User: My target is a bacterial DUF4160 domain-containing protein, possibly just one domain of it, and my binder is a nanobody.

Target: MGKVESFNLDGLDLFFNSHDHWPPHFHVRKPGQWEIRVFFLLCNQENGLNFQVKWPANAKISSKEKKQILDHVLANRSTLLIEWEAKVCTWEN

Starting nanobody: QLQLVESGGGLVQAGGSMRLSCAASRNTSTYVMGWHRQAPGKQRELVAKIFGVLPRYADSVKGRFTISRDNTKNTVYLQMNSLKVEDTAVYYCAAEDPNTHEEYWGQGTQVTVSS

Backbone model:
Amino acid sequence: MGKVESFNLDGLDLFFNSHDHWPPHFHVRKPGQWEIRVFFLLCNQENGLNFQVKWPANAKISSKEKKQILDHVLANRSTLLIEWEAKVCTWEN
Amino acid sequence: QLQLVESGGGLVQAGGSMRLSCAASRNTSTYVMGWHRQAPGKQRELVAKIFGVLPRYADSVKGRFTISRDNTKNTVYLQMNSLKVEDTAVYYCAAEDPNTHEEYWGQGTQVTVSS
């Protein structure tokens, strides 16, 4: 499990799983409460944060939390991709 | 439900070019879109895939094939240049939802490269 170095958010764990599959994403965990996968290449201002809840099925991510994550994703998208490619298995050829 | 329809296949001489199209029945901007191929007697193999603007290619086609998408037309393309006889196969368009891993497949289009 590799820590996301591109940015930090207080109270949230940001990480890559080294065995994650394509396409590029990272994980955001609020300890004890929820975990989501963020598909940062699809995030934009018009449609907002592109994510999928990993657990729990009824997770409640606040609008403030979504906005914080989105703003940092948009500011750091290229470095997130560089980090993902360095820390996660790429296509096996 | 998502339906995919390939077109553009046919007969081409080695060294030639061909463009395949894959029309989707609805928006696929959030999907991993890809092209696979299956030659007679062989297992189906991934040729190219694209997510957002990020493409990936099999080593055997890198530099010769280009995957692209036009989200306004819900269409994915495969531009194939410098075709070889070994590229002869049925080419399938595929879509994968990265959240559910559900896959959708077209019926395929034949590409035949003659020497």

What is the site like?

Reply: It is largely hydrophobic, with target loop residues W22, P23, P24 and F39 alongside helical L41 and L42. Numbering runs sequentially along each chain, without an antibody scheme. All structures and binding effects here are computed predictions, and none has been measured.

User: What do F51->R and L54->I do together in the binder's CDR2?

Reply: Binder F51 rests against target W22, P23, F39, L41 and L42, while binder L54 meets target W22, P24, L41 and L81. Predicted affinity decreases sharply. No reliable pose emerges, plausibly because a charge enters a hydrophobic patch, though the substitutions are not separated.

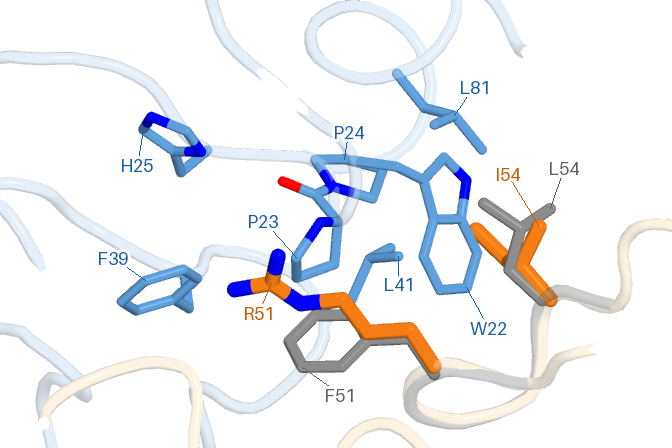
F51->R and L54->I are overlaid on the earlier pose, with old side chains gray, new ones orange and target residues, including W22, F39 and L41, blue. Dashes in these pictures mark polar contacts in a single prediction; the discussion ignores those that don't recur across predictions.

User: What about G52->Y?

Reply: This CDR2 glycine only grazes target L42. The mutant greatly underperforms the start in silico and cannot be placed with confidence. There may be too little room for a ring.

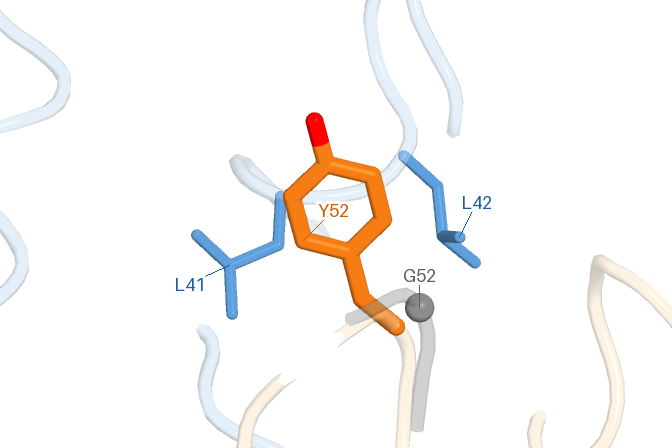
G52->Y appears beside target L41 and L42.

User: And V32->T with K49->M?

Reply: V32 in CDR1 touches target W22 and P23, and K49 in CDR2 lies against target W22 and W91. There is a large decrease in predicted affinity, and the pose is uncertain. Either substitution could disturb the fit around target W22.

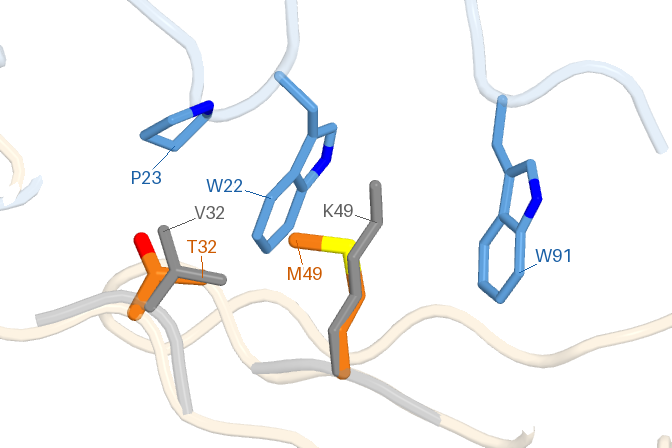
V32->T and K49->M are overlaid on the earlier pose near target W22, P23 and W91.

User: How does F51->V fare?

Reply: It removes the binder ring that spans target W22, P23, F39, L41 and L42. Predicted affinity is about unchanged, so the start remains the working design. Valine keeps those partners except F39. Binder S29 gains a hydrogen bond to target N44, binder T30 moves from target L42 to N47, binder P98 reaches target L42, and binder N99 leaves target Q52. Gains and losses may cancel.

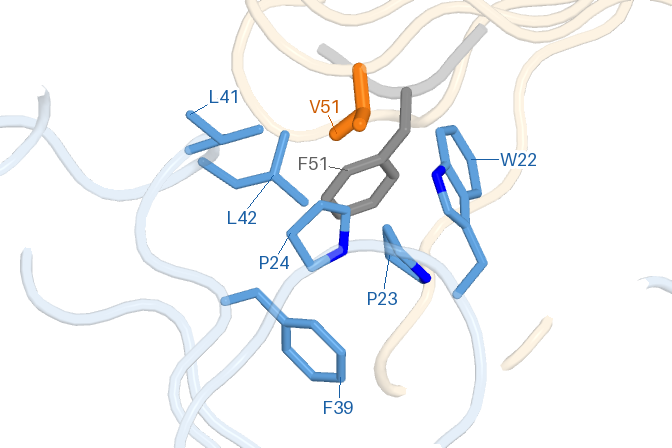
F51->V is shown among target W22, P23, F39, L41 and L42.

User: Suppose F51->V comes with N99->V?

Reply: Binder F51 covers the hydrophobic patch, and N99 in CDR3 touches target Q52. This mutant outperforms the start in silico and becomes the working design. Binder V99 nestles against the target's F39, F51 and Q52, and its backbone hydrogen-bonds to that glutamine. Since F51->V alone is neutral, the added nonpolar packing at 99 probably supplies the gain, at least alongside V51.

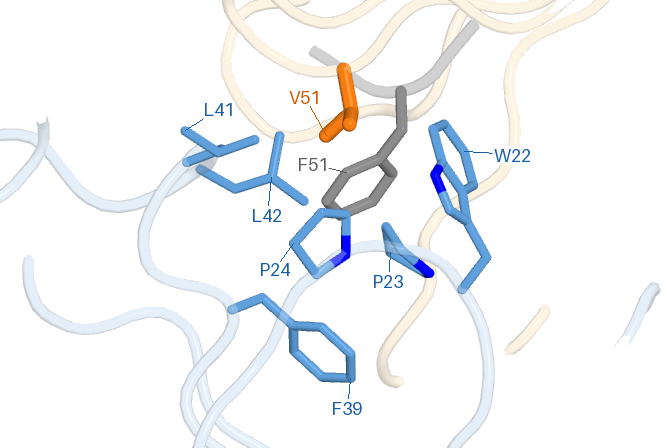
F51->V is drawn with target W22, P23, F39, L41 and L42.

User: What happens with T30->N and G52->A?

Reply: T30 in CDR1 contacts target N47, and binder G52 brushes target L41 and L42. Predicted affinity decreases. Binder N30 still meets target N47 and binder A52 skims target L41, but binder S29 loses its hydrogen bond to target N44, which may contribute.

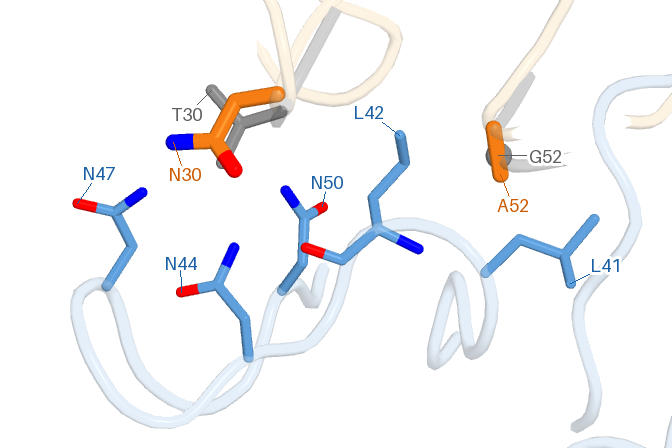
T30->N and G52->A appear with target L41, L42, N44 and N47.

User: And G52->R with R56->K?

Reply: Binder G52 has only those light contacts, whereas R56 in CDR2 lies against target W22, hydrogen-bonds to T90 and forms a salt bridge with E92. The mutant underperforms heavily in silico, with no dependable pose. Arginine may crowd position 52, and lysine keeps the charge at 56 but lacks arginine's flat, hydrogen-bonding tip.

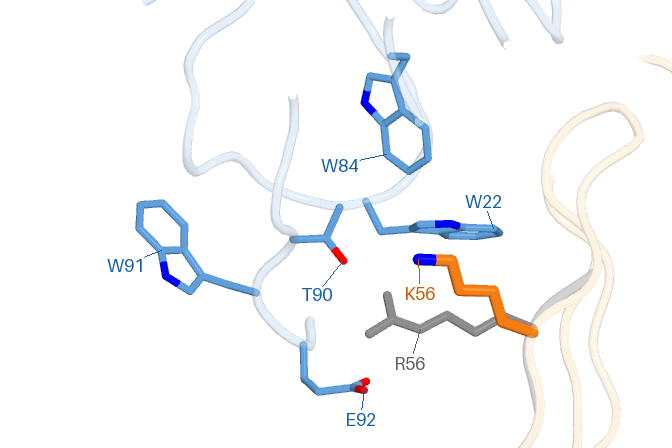
R56->K is overlaid on the earlier pose near target W22, T90 and E92.

User: What about S29->T with R56->S?

Reply: S29 in CDR1 hydrogen-bonds to target N44, and binder R56 engages target W22, T90 and E92. Predicted affinity decreases steeply, and the placement is unreliable. Serine is probably too short to replace arginine, though S29->T may share the blame.

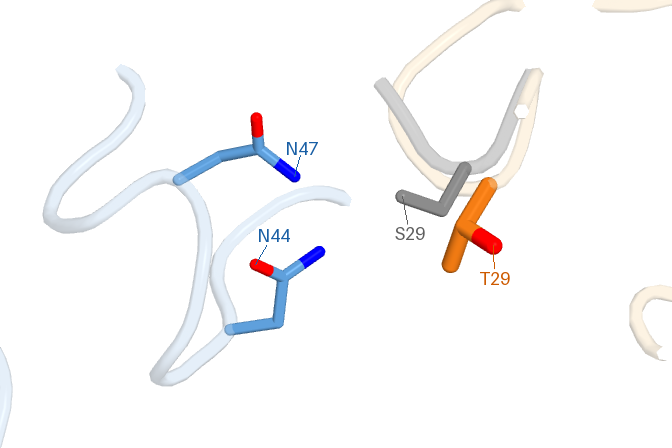
S29->T is overlaid on the earlier pose beside target N44 and N47.

User: What does G52->A do alone?

Reply: The glycine lightly touches target L41 and L42. In silico, the mutant underperforms the working design by a wide margin. With no trustworthy pose, contacts cannot explain why a methyl group costs so much.

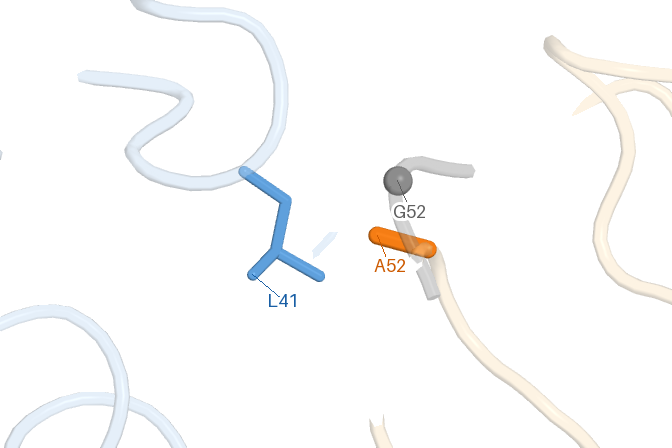
G52->A is shown next to target L41.

User: How about V53->D and H101->D?

Reply: V53 in CDR2 has no stable target contact, and H101 in CDR3 just reaches target Q52. Predicted affinity increases, and both substitutions enter the working design. Neither aspartate adds a contact, and binder V99 loses its packing against target Q52, so the contacts leave the gain unexplained. Altered charge or loop shape might matter.

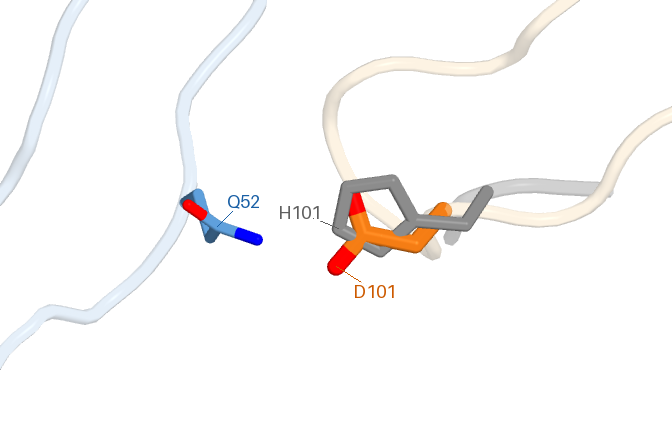
H101->D appears near target Q52.

User: And T30->N with P55->T?

Reply: Binder T30 touches target N47, while P55 in CDR2 has no lasting partner. Predicted affinity holds about level, and neither substitution is kept. Asparagine preserves the contact, threonine stays unengaged, and binder L54 picks up target W22. Both positions seem to tolerate these small polar residues.

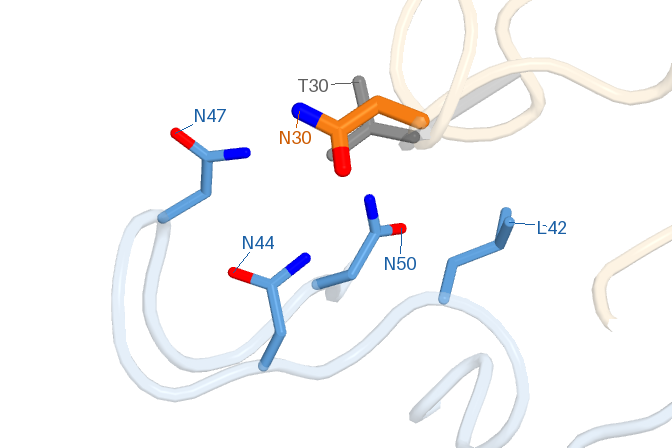
T30->N is drawn with target L42, N44, N47 and N50.

User: What if V51->F restores the ring?

Reply: Binder V51 sits against target W22, P23, L41 and L42. The mutant underperforms in silico. The ring regains target F39, and binder R56 trades its hydrogen bond to target T90 for a salt bridge with E85. Binder P98 loses target L42, and binder T30 shifts from target N47 to L42. The extra bulk may hinder the neighboring loops' fit.

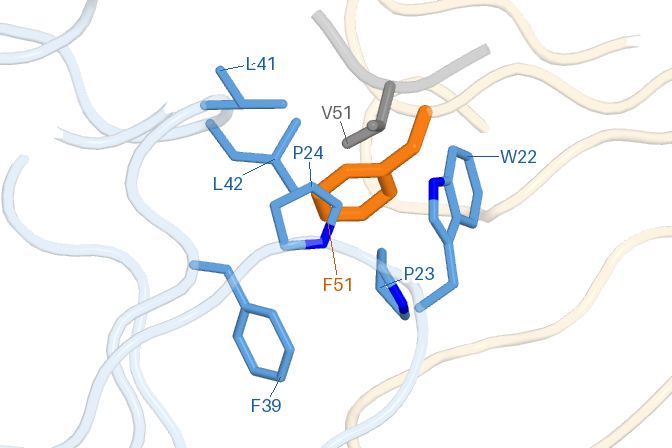
V51->F is shown among target W22, P23, F39, L41 and L42.

User: And V51->F together with T30->M?

Reply: Binder V51 occupies the hydrophobic patch, and binder T30 meets target N47. Here predicted affinity decreases greatly. The ring reaches target F39, but methionine merely grazes target L42. Binder P98 loses target L42, and binder V99 exchanges packing on target F51 for Q52. Methionine apparently compounds the ring's cost.

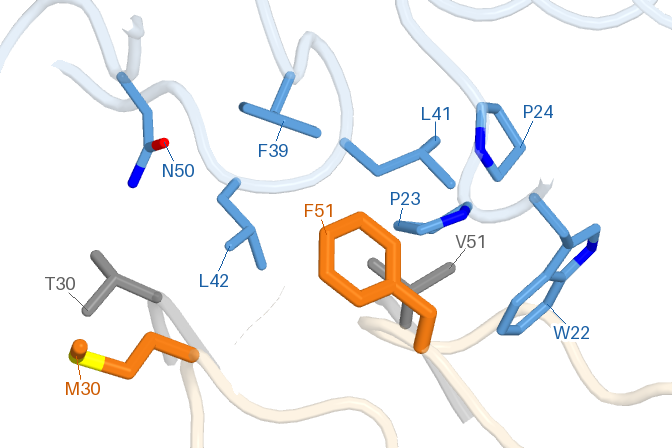
V51->F and T30->M appear with target W22, F39, L42 and N50.

User: What about V51->F with D53->V?

Reply: Binder V51 contacts the same patch, while binder D53 has no consistent partner. This mutant underperforms the working design in silico. Again the ring gains target F39 as binder T30 and P98 lose target N47 and L42, respectively. The resemblance to V51->F alone points to the ring.

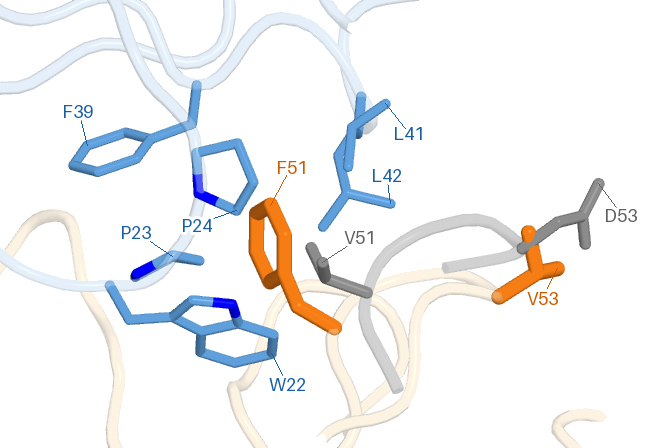
V51->F and D53->V are drawn with target W22, F39, L41 and L42.

User: What does K49->W do?

Reply: Binder K49 leans on target W22. The decrease in predicted affinity is large. Tryptophan touches the same residue, so contacts offer no explanation, though added bulk or lost charge might.

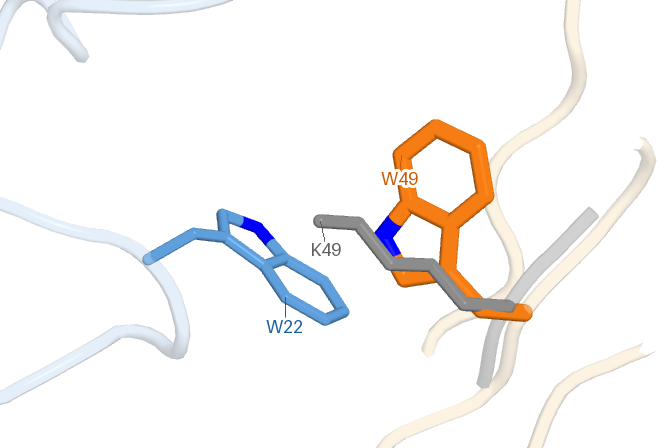
K49->W is shown beside target W22.

User: And S29->Y with K49->A?

Reply: Binder S29 now only skims target L42, N44 and N47, and binder K49 meets target W22. Predicted affinity decreases. Both replacements retain those contacts, leaving the cause unclear, although every mutant that replaces this lysine has lost ground.

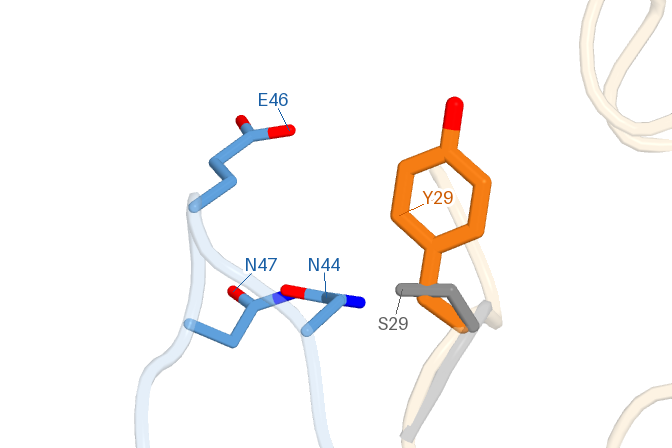
S29->Y appears with target N44, E46 and N47.

User: How does Y31->F fare?

Reply: Y31 in CDR1 makes glancing contact with target L42. The mutant roughly matches the working design in silico and is not adopted. Phenylalanine touches just as lightly, suggesting the hydroxyl contributes little.

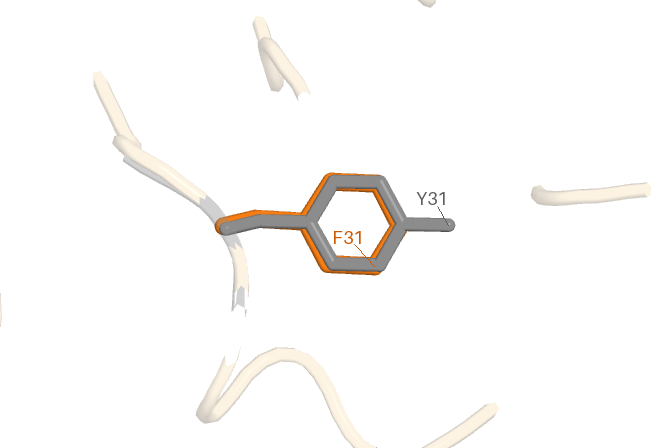
Y31->F is shown with no target residue close enough to draw.

User: What about G52->A in the current working design?

Reply: Binder G52 still brushes target L41 and L42. Predicted affinity increases, and the alanine is carried forward. It settles against target L41, and binder D101 gains a hydrogen bond to target Q52, while binder T30 and V51 lose target N47 and L41, respectively. The same substitution is very costly without D53 and D101, so these may permit a fit that accommodates the methyl group.

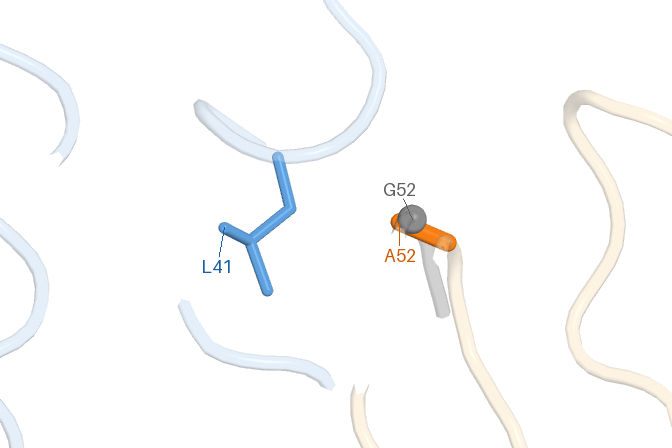
G52->A is drawn beside target L41.

User: And P98->G?

Reply: P98 in CDR3 presses against target P23, F39 and L42. The mutant underperforms severely in silico. Glycine makes a backbone hydrogen bond to target Q52 but gives up that packing, and binder V99 loses both target F51 and its own bond to target Q52. Proline probably provides nonpolar surface and holds the loop in shape.

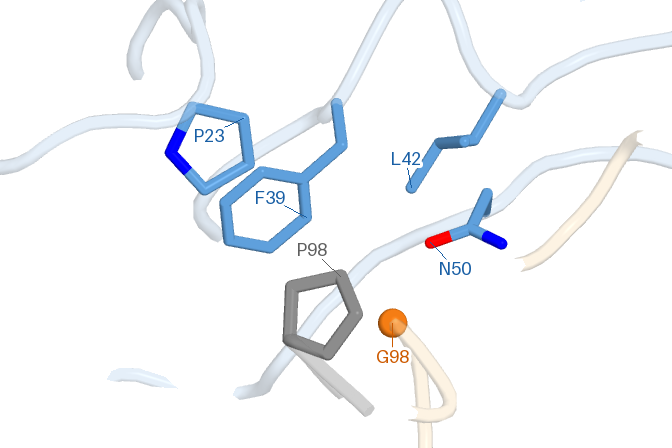
P98->G appears with target P23, F39, L42 and N50.

User: Which design is best overall?

Reply: The one carrying F51->V, G52->A, V53->D, N99->V and H101->D. It far outperforms the start in silico, with a confidently predicted interface.

Final nanobody: QLQLVESGGGLVQAGGSMRLSCAASRNTSTYVMGWHRQAPGKQRELVAKIVADLPRYADSVKGRFTISRDNTKNTVYLQMNSLKVEDTAVYYCAAEDPVTDEEYWGQGTQVTVSS

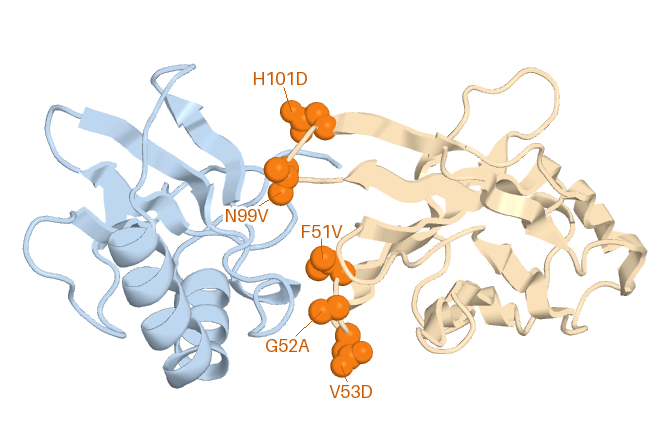
The whole complex shows the target in pale blue and the binder in pale orange, with side chains that differ from the start as orange spheres.

User: What does this target want from a binder?

Reply: The predictions favor compact nonpolar side chains on the hydrophobic patch: binder V32 and V51 over target W22 and P23, binder L54 at target P24 and L41, and binder P98 and V99 around target F39. They also favor retaining the long, basic binder K49 and R56 beside target W22, though V32, L54 and R56 are never varied alone. At the edges, binder V99's backbone and D101 hydrogen-bond to target Q52, and binder R56 to target T90. Alanine at binder position 52 is favored only with D53 and D101 present.

On the binder, the predictions argue against bulky residues at 52, tryptophan at 49, glycine at 98, restoring phenylalanine at 51 and, less certainly, placing a charge there.